Minibinder design against a bacterial SnoaL-like domain-containing protein

Target sequence: MKCTVVILLGLFLAGCEPAKVDTAAETAAVNAVLDSYMQAVVNEDMEAYSENVAHDAAMVNFGGFGDPISGWAALQDVMEQQNAALSETHIEVRDLDIHVSPDGKLAWATCLWTLTAKMGEDPITLSLRCTWVLEKRADKWVIVHFHKSMAAG

Starting binder: MALFDSDDDDDGDKPFKVYLFLFNDKNKLVDIVRKSFDSLDEAKEYIEEMDKKGRLKPKGSSKEATIRYFLVFDKNGKLHINKKSKKR

Computed backbone of the complex, before any changes:
Amino acid sequence: MKCTVVILLGLFLAGCEPAKVDTAAETAAVNAVLDSYMQAVVNEDMEAYSENVAHDAAMVNFGGFGDPISGWAALQDVMEQQNAALSETHIEVRDLDIHVSPDGKLAWATCLWTLTAKMGEDPITLSLRCTWVLEKRADKWVIVHFHKSMAAG
Amino acid sequence: MALFDSDDDDDGDKPFKVYLFLFNDKNKLVDIVRKSFDSLDEAKEYIEEMDKKGRLKPKGSSKEATIRYFLVFDKNGKLHINKKSKKR
């Protein structure tokens, strides 16, 4: 119980005030999840990747190429195939902007990525526009949706 | 981030997934094409056909791009083929 009981003469009510949302703290927490997510991509670390993303069967994500990715199992498969094909992945982040809802339960973020990696010996470079939607579940922020796009040539 | 296509063919759960990686004239990856096959031999035949063809149009593009890499995964995620194209 997080209620503070203030007992004064005539005030025996234990008040459970709604917790005020500390937007700066929540923004920092969302930032930490996005950093962990990005490092998991760089390090090809599926355990860390899994910790930052929801596992909902109904979750849909949009990758840089191809059709929507439905559910955690499909996302896991796609990421494992990507990790097997690429090496030396690096992400430069620009223009990260994080928004937290007034009740502190929903967030979204946008940024630009310059992703570099190798396929075989050949370097690849992708310029990605990134959007994430996050939910706070049991005091932990998790990604429930991402959308990556590239500017058409 | 997910770059790879997760969709399968409507003909059912074909176990061999072929990925083609398309690069433009500025040497940038512009598309990843996925196609599924019932057998590794069919996947190999497709790869040989595509390697001979050498170029495809990316989705939403009027310009052809060069097919540079071919990958084949089975339904369990095992990588069977990782081949760079012969066209240059």

All structures here were modelled, and every statement about binding is a prediction drawn from a model, not a measurement.

The first candidate, L71I/F73M, was predicted to be very damaging and yielded no reliable complex. In the starting design, the initial reference, these strand residues rested against a target helix, L71 at A85 and F73 at Q81 and A84. Branching near the backbone or losing the flat ring may have spoiled that fit.

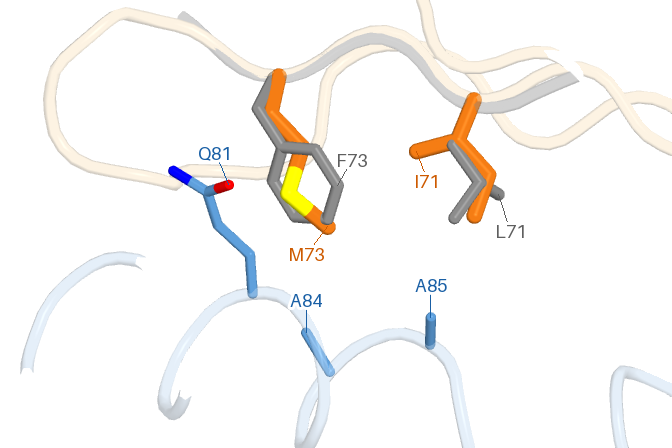
L71I/F73M overlaid on the earlier pose near target Q81, A84 and A85, with old side chains gray, new ones orange and target residues blue. The close-ups each come from a single predicted structure, whose polar contacts are dashed; the text follows the consensus of the predictions, so the two can differ.

With L3E/L29V, computed binding went down and the binder's placement became uncertain. Binder L3 had lain against target Q82 and L126, and binder L29 against target F65. A charge at one greasy contact and a shorter side chain at the other were both plausible causes.

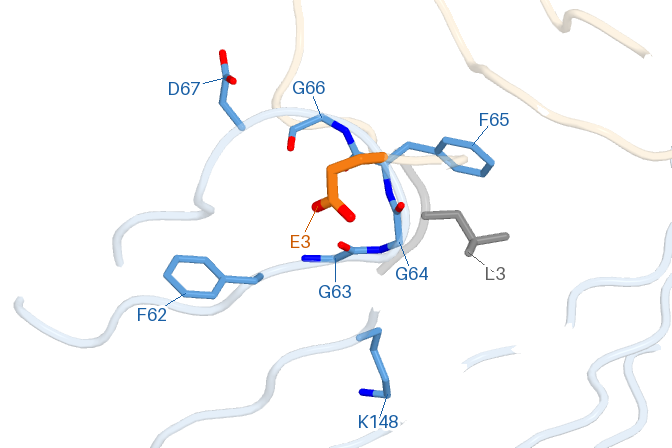
L3E overlaid on the earlier pose beside the target's F62 to D67 stretch and K148.

G77S raised predicted affinity and became the reference. The binder's loop glycine had made no lasting contact, whereas serine hydrogen-bonded to target Q81. A small hydroxyl probably suited this helix position because the glutamine amide offers both a donor and an acceptor.

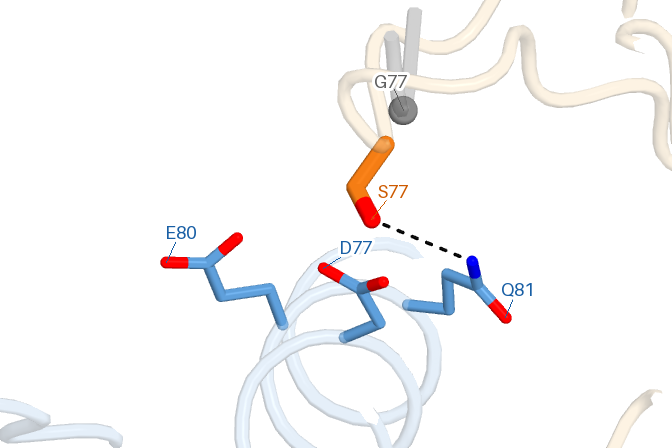
G77S with target D77, E80 and Q81.

M1I/L3K/V30A/F73R was far inferior by the score, with no dependable pose. Binder M1 had nestled against target W113, L128 and K148, while V30 only grazed target F65. The swaps also put positive charges in place of binder L3 and F73, both packing residues, but the blame could not be apportioned.

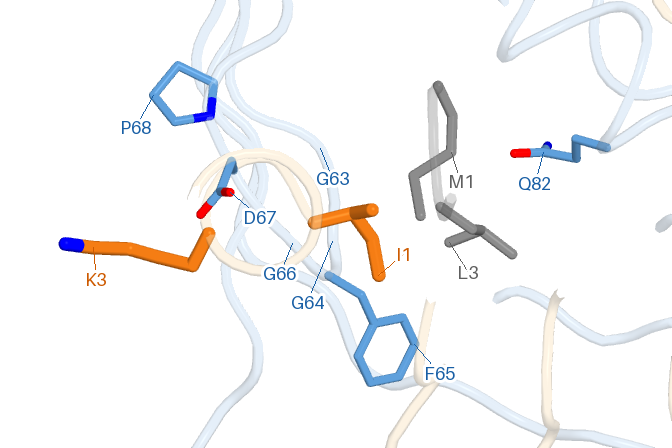
M1I and L3K overlaid on the earlier pose near target G63 to P68 and Q82.

M1F/I32V was expected to be a stronger binder and took over as the reference. Binder F1 kept the methionine's contacts, including backbone hydrogen bonds to target Y37 and Q82, and also reached target L115 and L126. Binder V32 touched target F65 as isoleucine had. The ring probably filled the hydrophobic site on the target's strands more fully, though it was not tested alone.

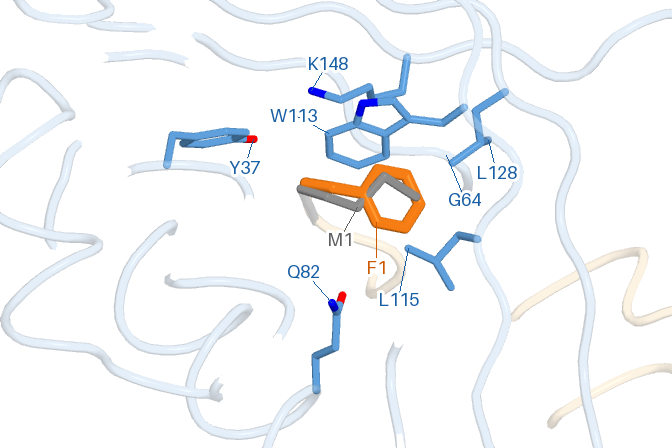
M1F among target Y37, Q82, W113, L115, L128 and K148.

For F4H/S6R, computed binding fell sharply and no convincing arrangement emerged. Binder F4 had lain along target Q81, Q82 and A85, and S6 against target I69. Histidine may have been too polar for that helix face, or arginine too bulky for the serine's place.

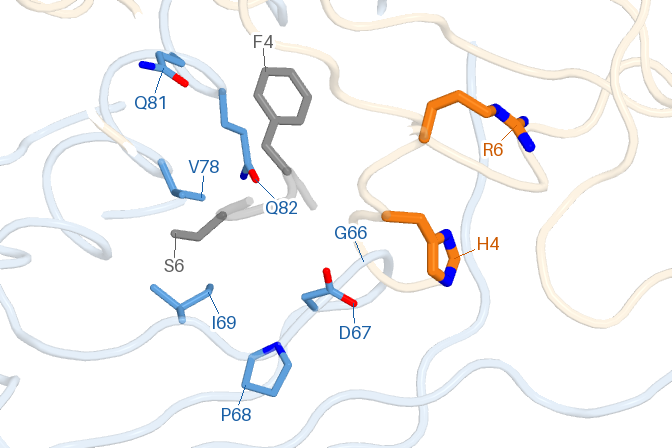
F4H/S6R overlaid on the earlier pose near target D67, I69, V78, Q81 and Q82.

F21D/F73M was predicted to be severely damaging, and the model could not settle on a complex. Binder F21 had contacted target M119, whose nonpolar side chain offers little to a carboxylate. Binder F73 again lost its ring beside target Q81 and A84, so either swap could have been responsible.

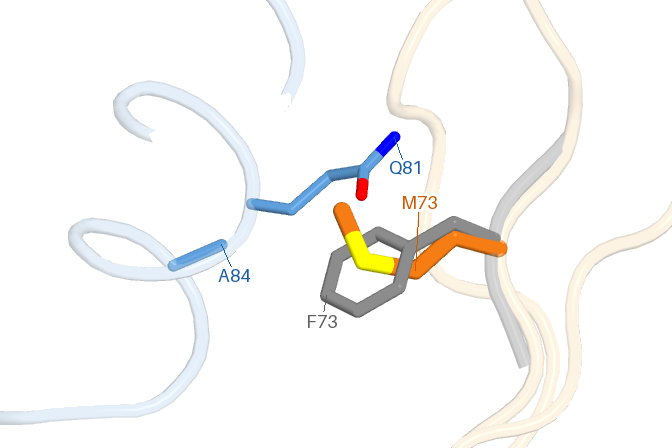
F73M overlaid on the earlier pose with target Q81 and A84.

Predicted affinity was higher for S6A/R34P, which became the reference. Binder position 6 traded its contact with target I69 for glancing ones with target D67, A74 and V78. Position 34 made no persistent contact before or after. The contacts did not explain the gain.

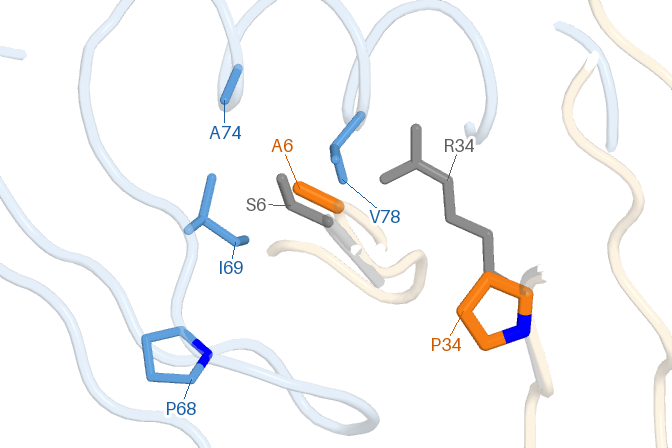
S6A/R34P with target P68, I69, A74 and V78.

A2N/Y69F was expected to be a much weaker binder and had no trustworthy pose. Binder A2 had formed a backbone hydrogen bond with target G64 and touched target F146, a spot where asparagine may have been too large. Binder Y69 had hydrogen-bonded to target D122 and the M119 backbone. Phenylalanine lacks the hydroxyl for this, but the pair did not show whether that mattered.

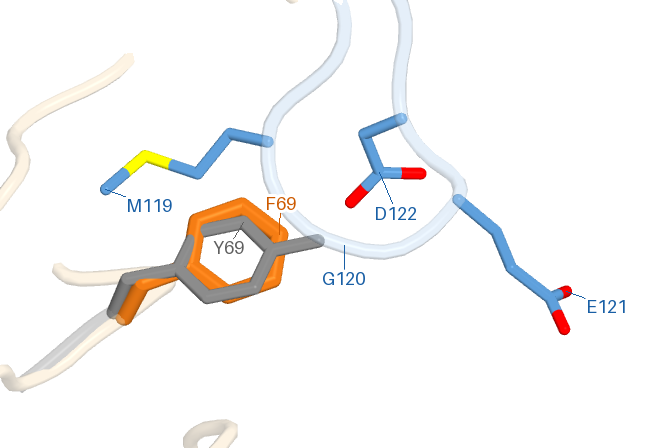
Y69F overlaid on the earlier pose beside target M119 to D122.

F1I/F21Q sent computed binding far down, leaving the complex unresolved. It removed the binder's ring from target W113, L115 and L128, and put a polar amide where F21 had met target M119. Lost hydrophobic packing at either site was a likely cause.

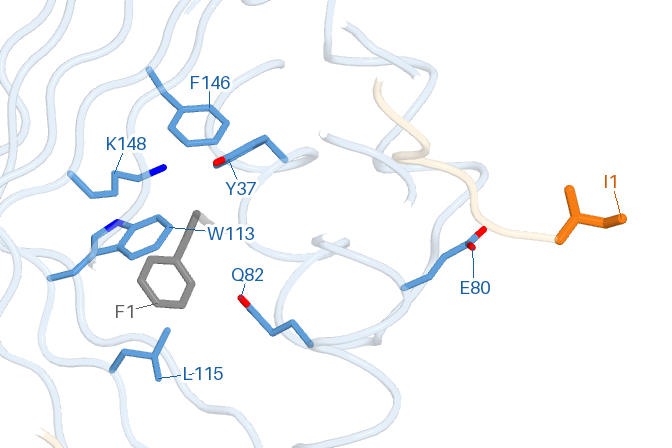
F1I overlaid on the earlier pose near target Y37, Q82, W113, L115 and K148.

D5P was predicted to be advantageous and was carried forward. Binder D5 had hydrogen-bonded to the backbone of target D67, but that brought two negative side chains together. Proline touched only target G66, and plausibly helped by removing the repulsion and stiffening the loop. Binder F1 and F4 gained backbone hydrogen bonds to target Y49 and Q82, respectively, while some nearby packing was lost.

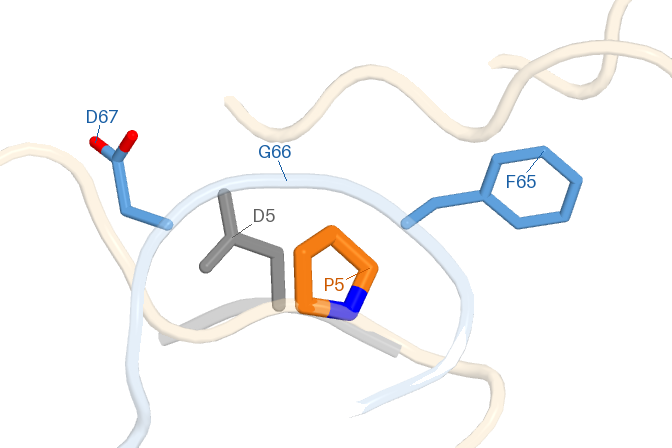
D5P with target F65, G66 and D67.

D8S left predicted affinity about the same, and the reference stood. Neither residue at this binder loop position engaged the target consistently, so removing the charge apparently had little to act on.

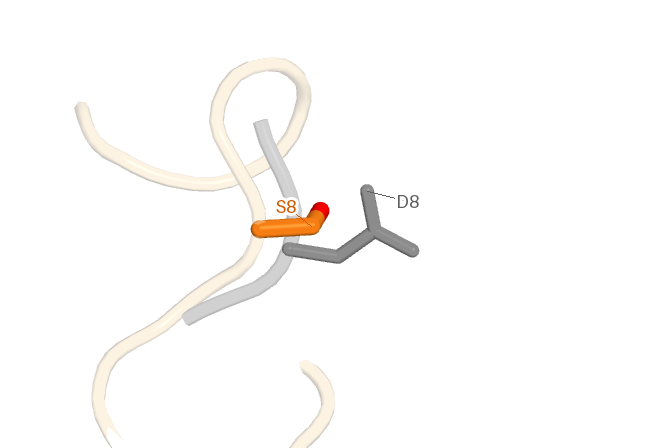
D8S, with no target residue close enough to draw.

A2S/L29I was predicted to be tolerated, without displacing the reference. Binder S2, still small, preserved the backbone bond to target G64. Binder I29 only brushed target F65, I124 and L126, where leucine had sat firmly against the first two. Elsewhere, binder F1 regained target L126 and F4 lost its backbone bond to target Q82, so the shifts may have balanced.

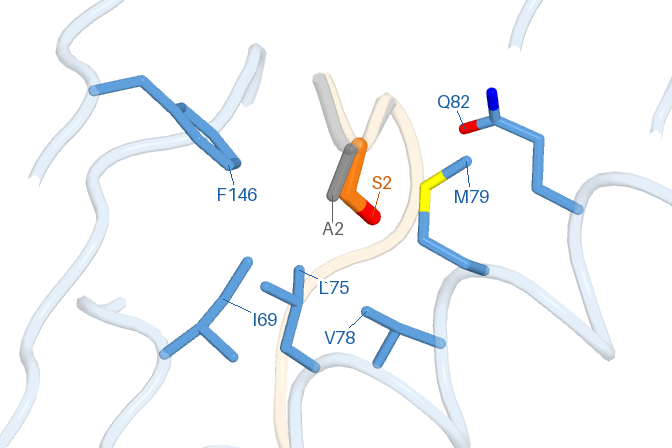
A2S with target I69, L75, V78, M79, Q82 and F146.

Y19V/Y69F/N82Q/R88Y was superior by the score and became the reference. Binder Q82, longer than the asparagine that had made no steady contact, hydrogen-bonded to the backbone of target A85 and leaned on target M119. Binder V19 gave up the tyrosine's contacts with target Q81, but binder K17 took them over. Binder Y88 newly skimmed target D122. Binder F69 still lay against target M119 and D122 without the tyrosine's hydrogen bonds, which were thus dispensable here, casting suspicion on A2N in the earlier pair. No single swap could be credited.

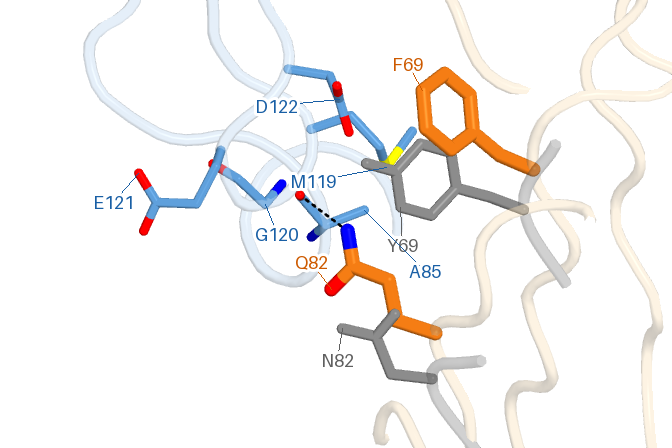
Y69F and N82Q with target A85 and M119 to D122.

With K28I/L29Y, predicted affinity was lower, so the reference was kept. Binder K28 had hydrogen-bonded to the backbone of target A151 and touched G153, and isoleucine did neither. Binder Y29 retained target F65 and L126 and added M150, but binder S77 lost a bond to the backbone of target D77. The lost polar contacts may have outweighed the added packing.

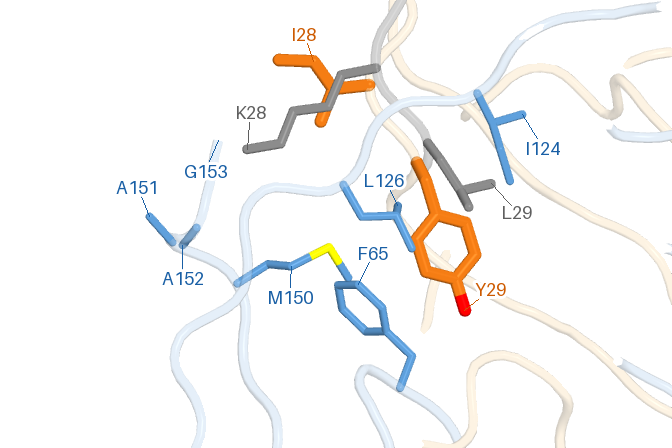
K28I/L29Y with target F65, I124, L126 and M150 to G153.

K59I left computed binding essentially unchanged and was not adopted. It removed the salt bridge from binder K59 to target D67 and supplied no replacement. That loop-to-loop pairing seemed to contribute little, as is common for ion pairs exposed to water.

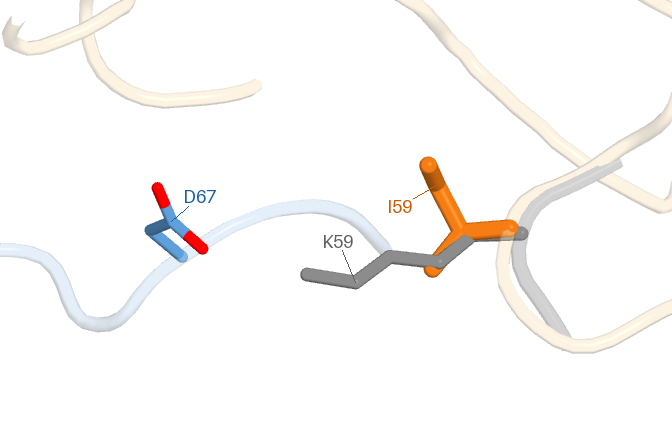
K59I with target D67.

F4Y was predicted to be highly damaging and was dropped. The binder's tyrosine still met target Q82 and A85 but lost Q81. Binder F1 also slipped from target K148, K17 lost its packing against target Q81, and K28 lost its bond to target A151. The added hydroxyl probably fitted poorly and shifted the binder, consistent with the poor result when histidine, another polar ring, was tried here alongside S6R.

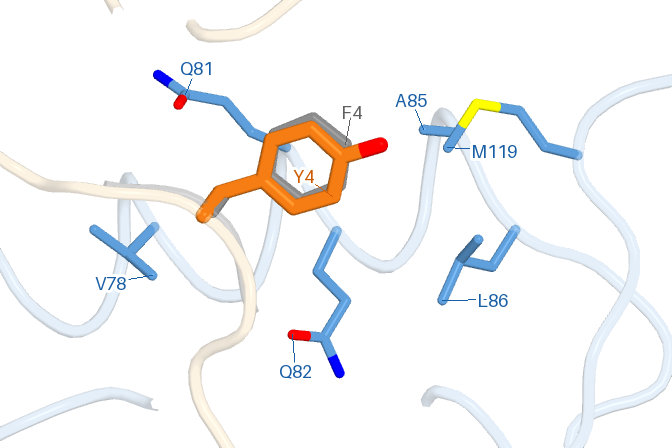
F4Y with target V78, Q81, Q82, A85, L86 and M119.

The best design overall combined G77S, M1F/I32V, S6A/R34P, D5P and Y19V/Y69F/N82Q/R88Y. It was predicted to bind far better than the start, with a confidently modelled interface.

Final binder: FALFPADDDDDGDKPFKVVLFLFNDKNKLVDVVPKSFDSLDEAKEYIEEMDKKGRLKPKGSSKEATIRFFLVFDKNSKLHIQKKSKKY

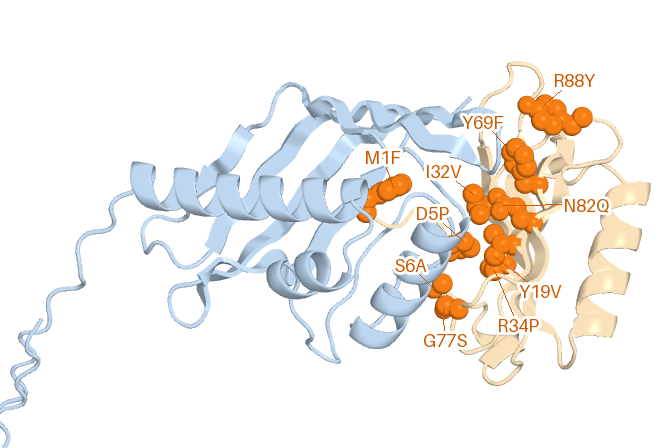
The final complex, with the target pale blue, the binder pale orange and side chains that differ from the start as orange spheres.

The predictions favored a nonpolar anchor at the binder's N-terminus: phenylalanine at position 1 against target W113, L115, L126 and L128, a small residue at 2 with its backbone bonded to target G64, leucine at 3, and phenylalanine at 4 along the helix bearing target Q81 to A85. They also favored hydrophobic side chains at binder 21, 69 and 71 around target M119, at 29 and 32 beside target F65, and at 73 beside target Q81, although these were only varied in combination. Polar side chains suited places where they had partners: binder K17 and S77 at target Q81, binder Q82 at the target A85 backbone, and binder K28 at the target A151 backbone.

The clearest things to avoid were a hydroxyl on the ring at binder position 4 and an acid at 5, next to target D67. Candidates with charged or polar replacements at binder 3 or 21, isoleucine at 1, or no ring at 73 also fared badly in the predictions, always alongside other swaps. The charges at binder 8 and 59 appeared optional.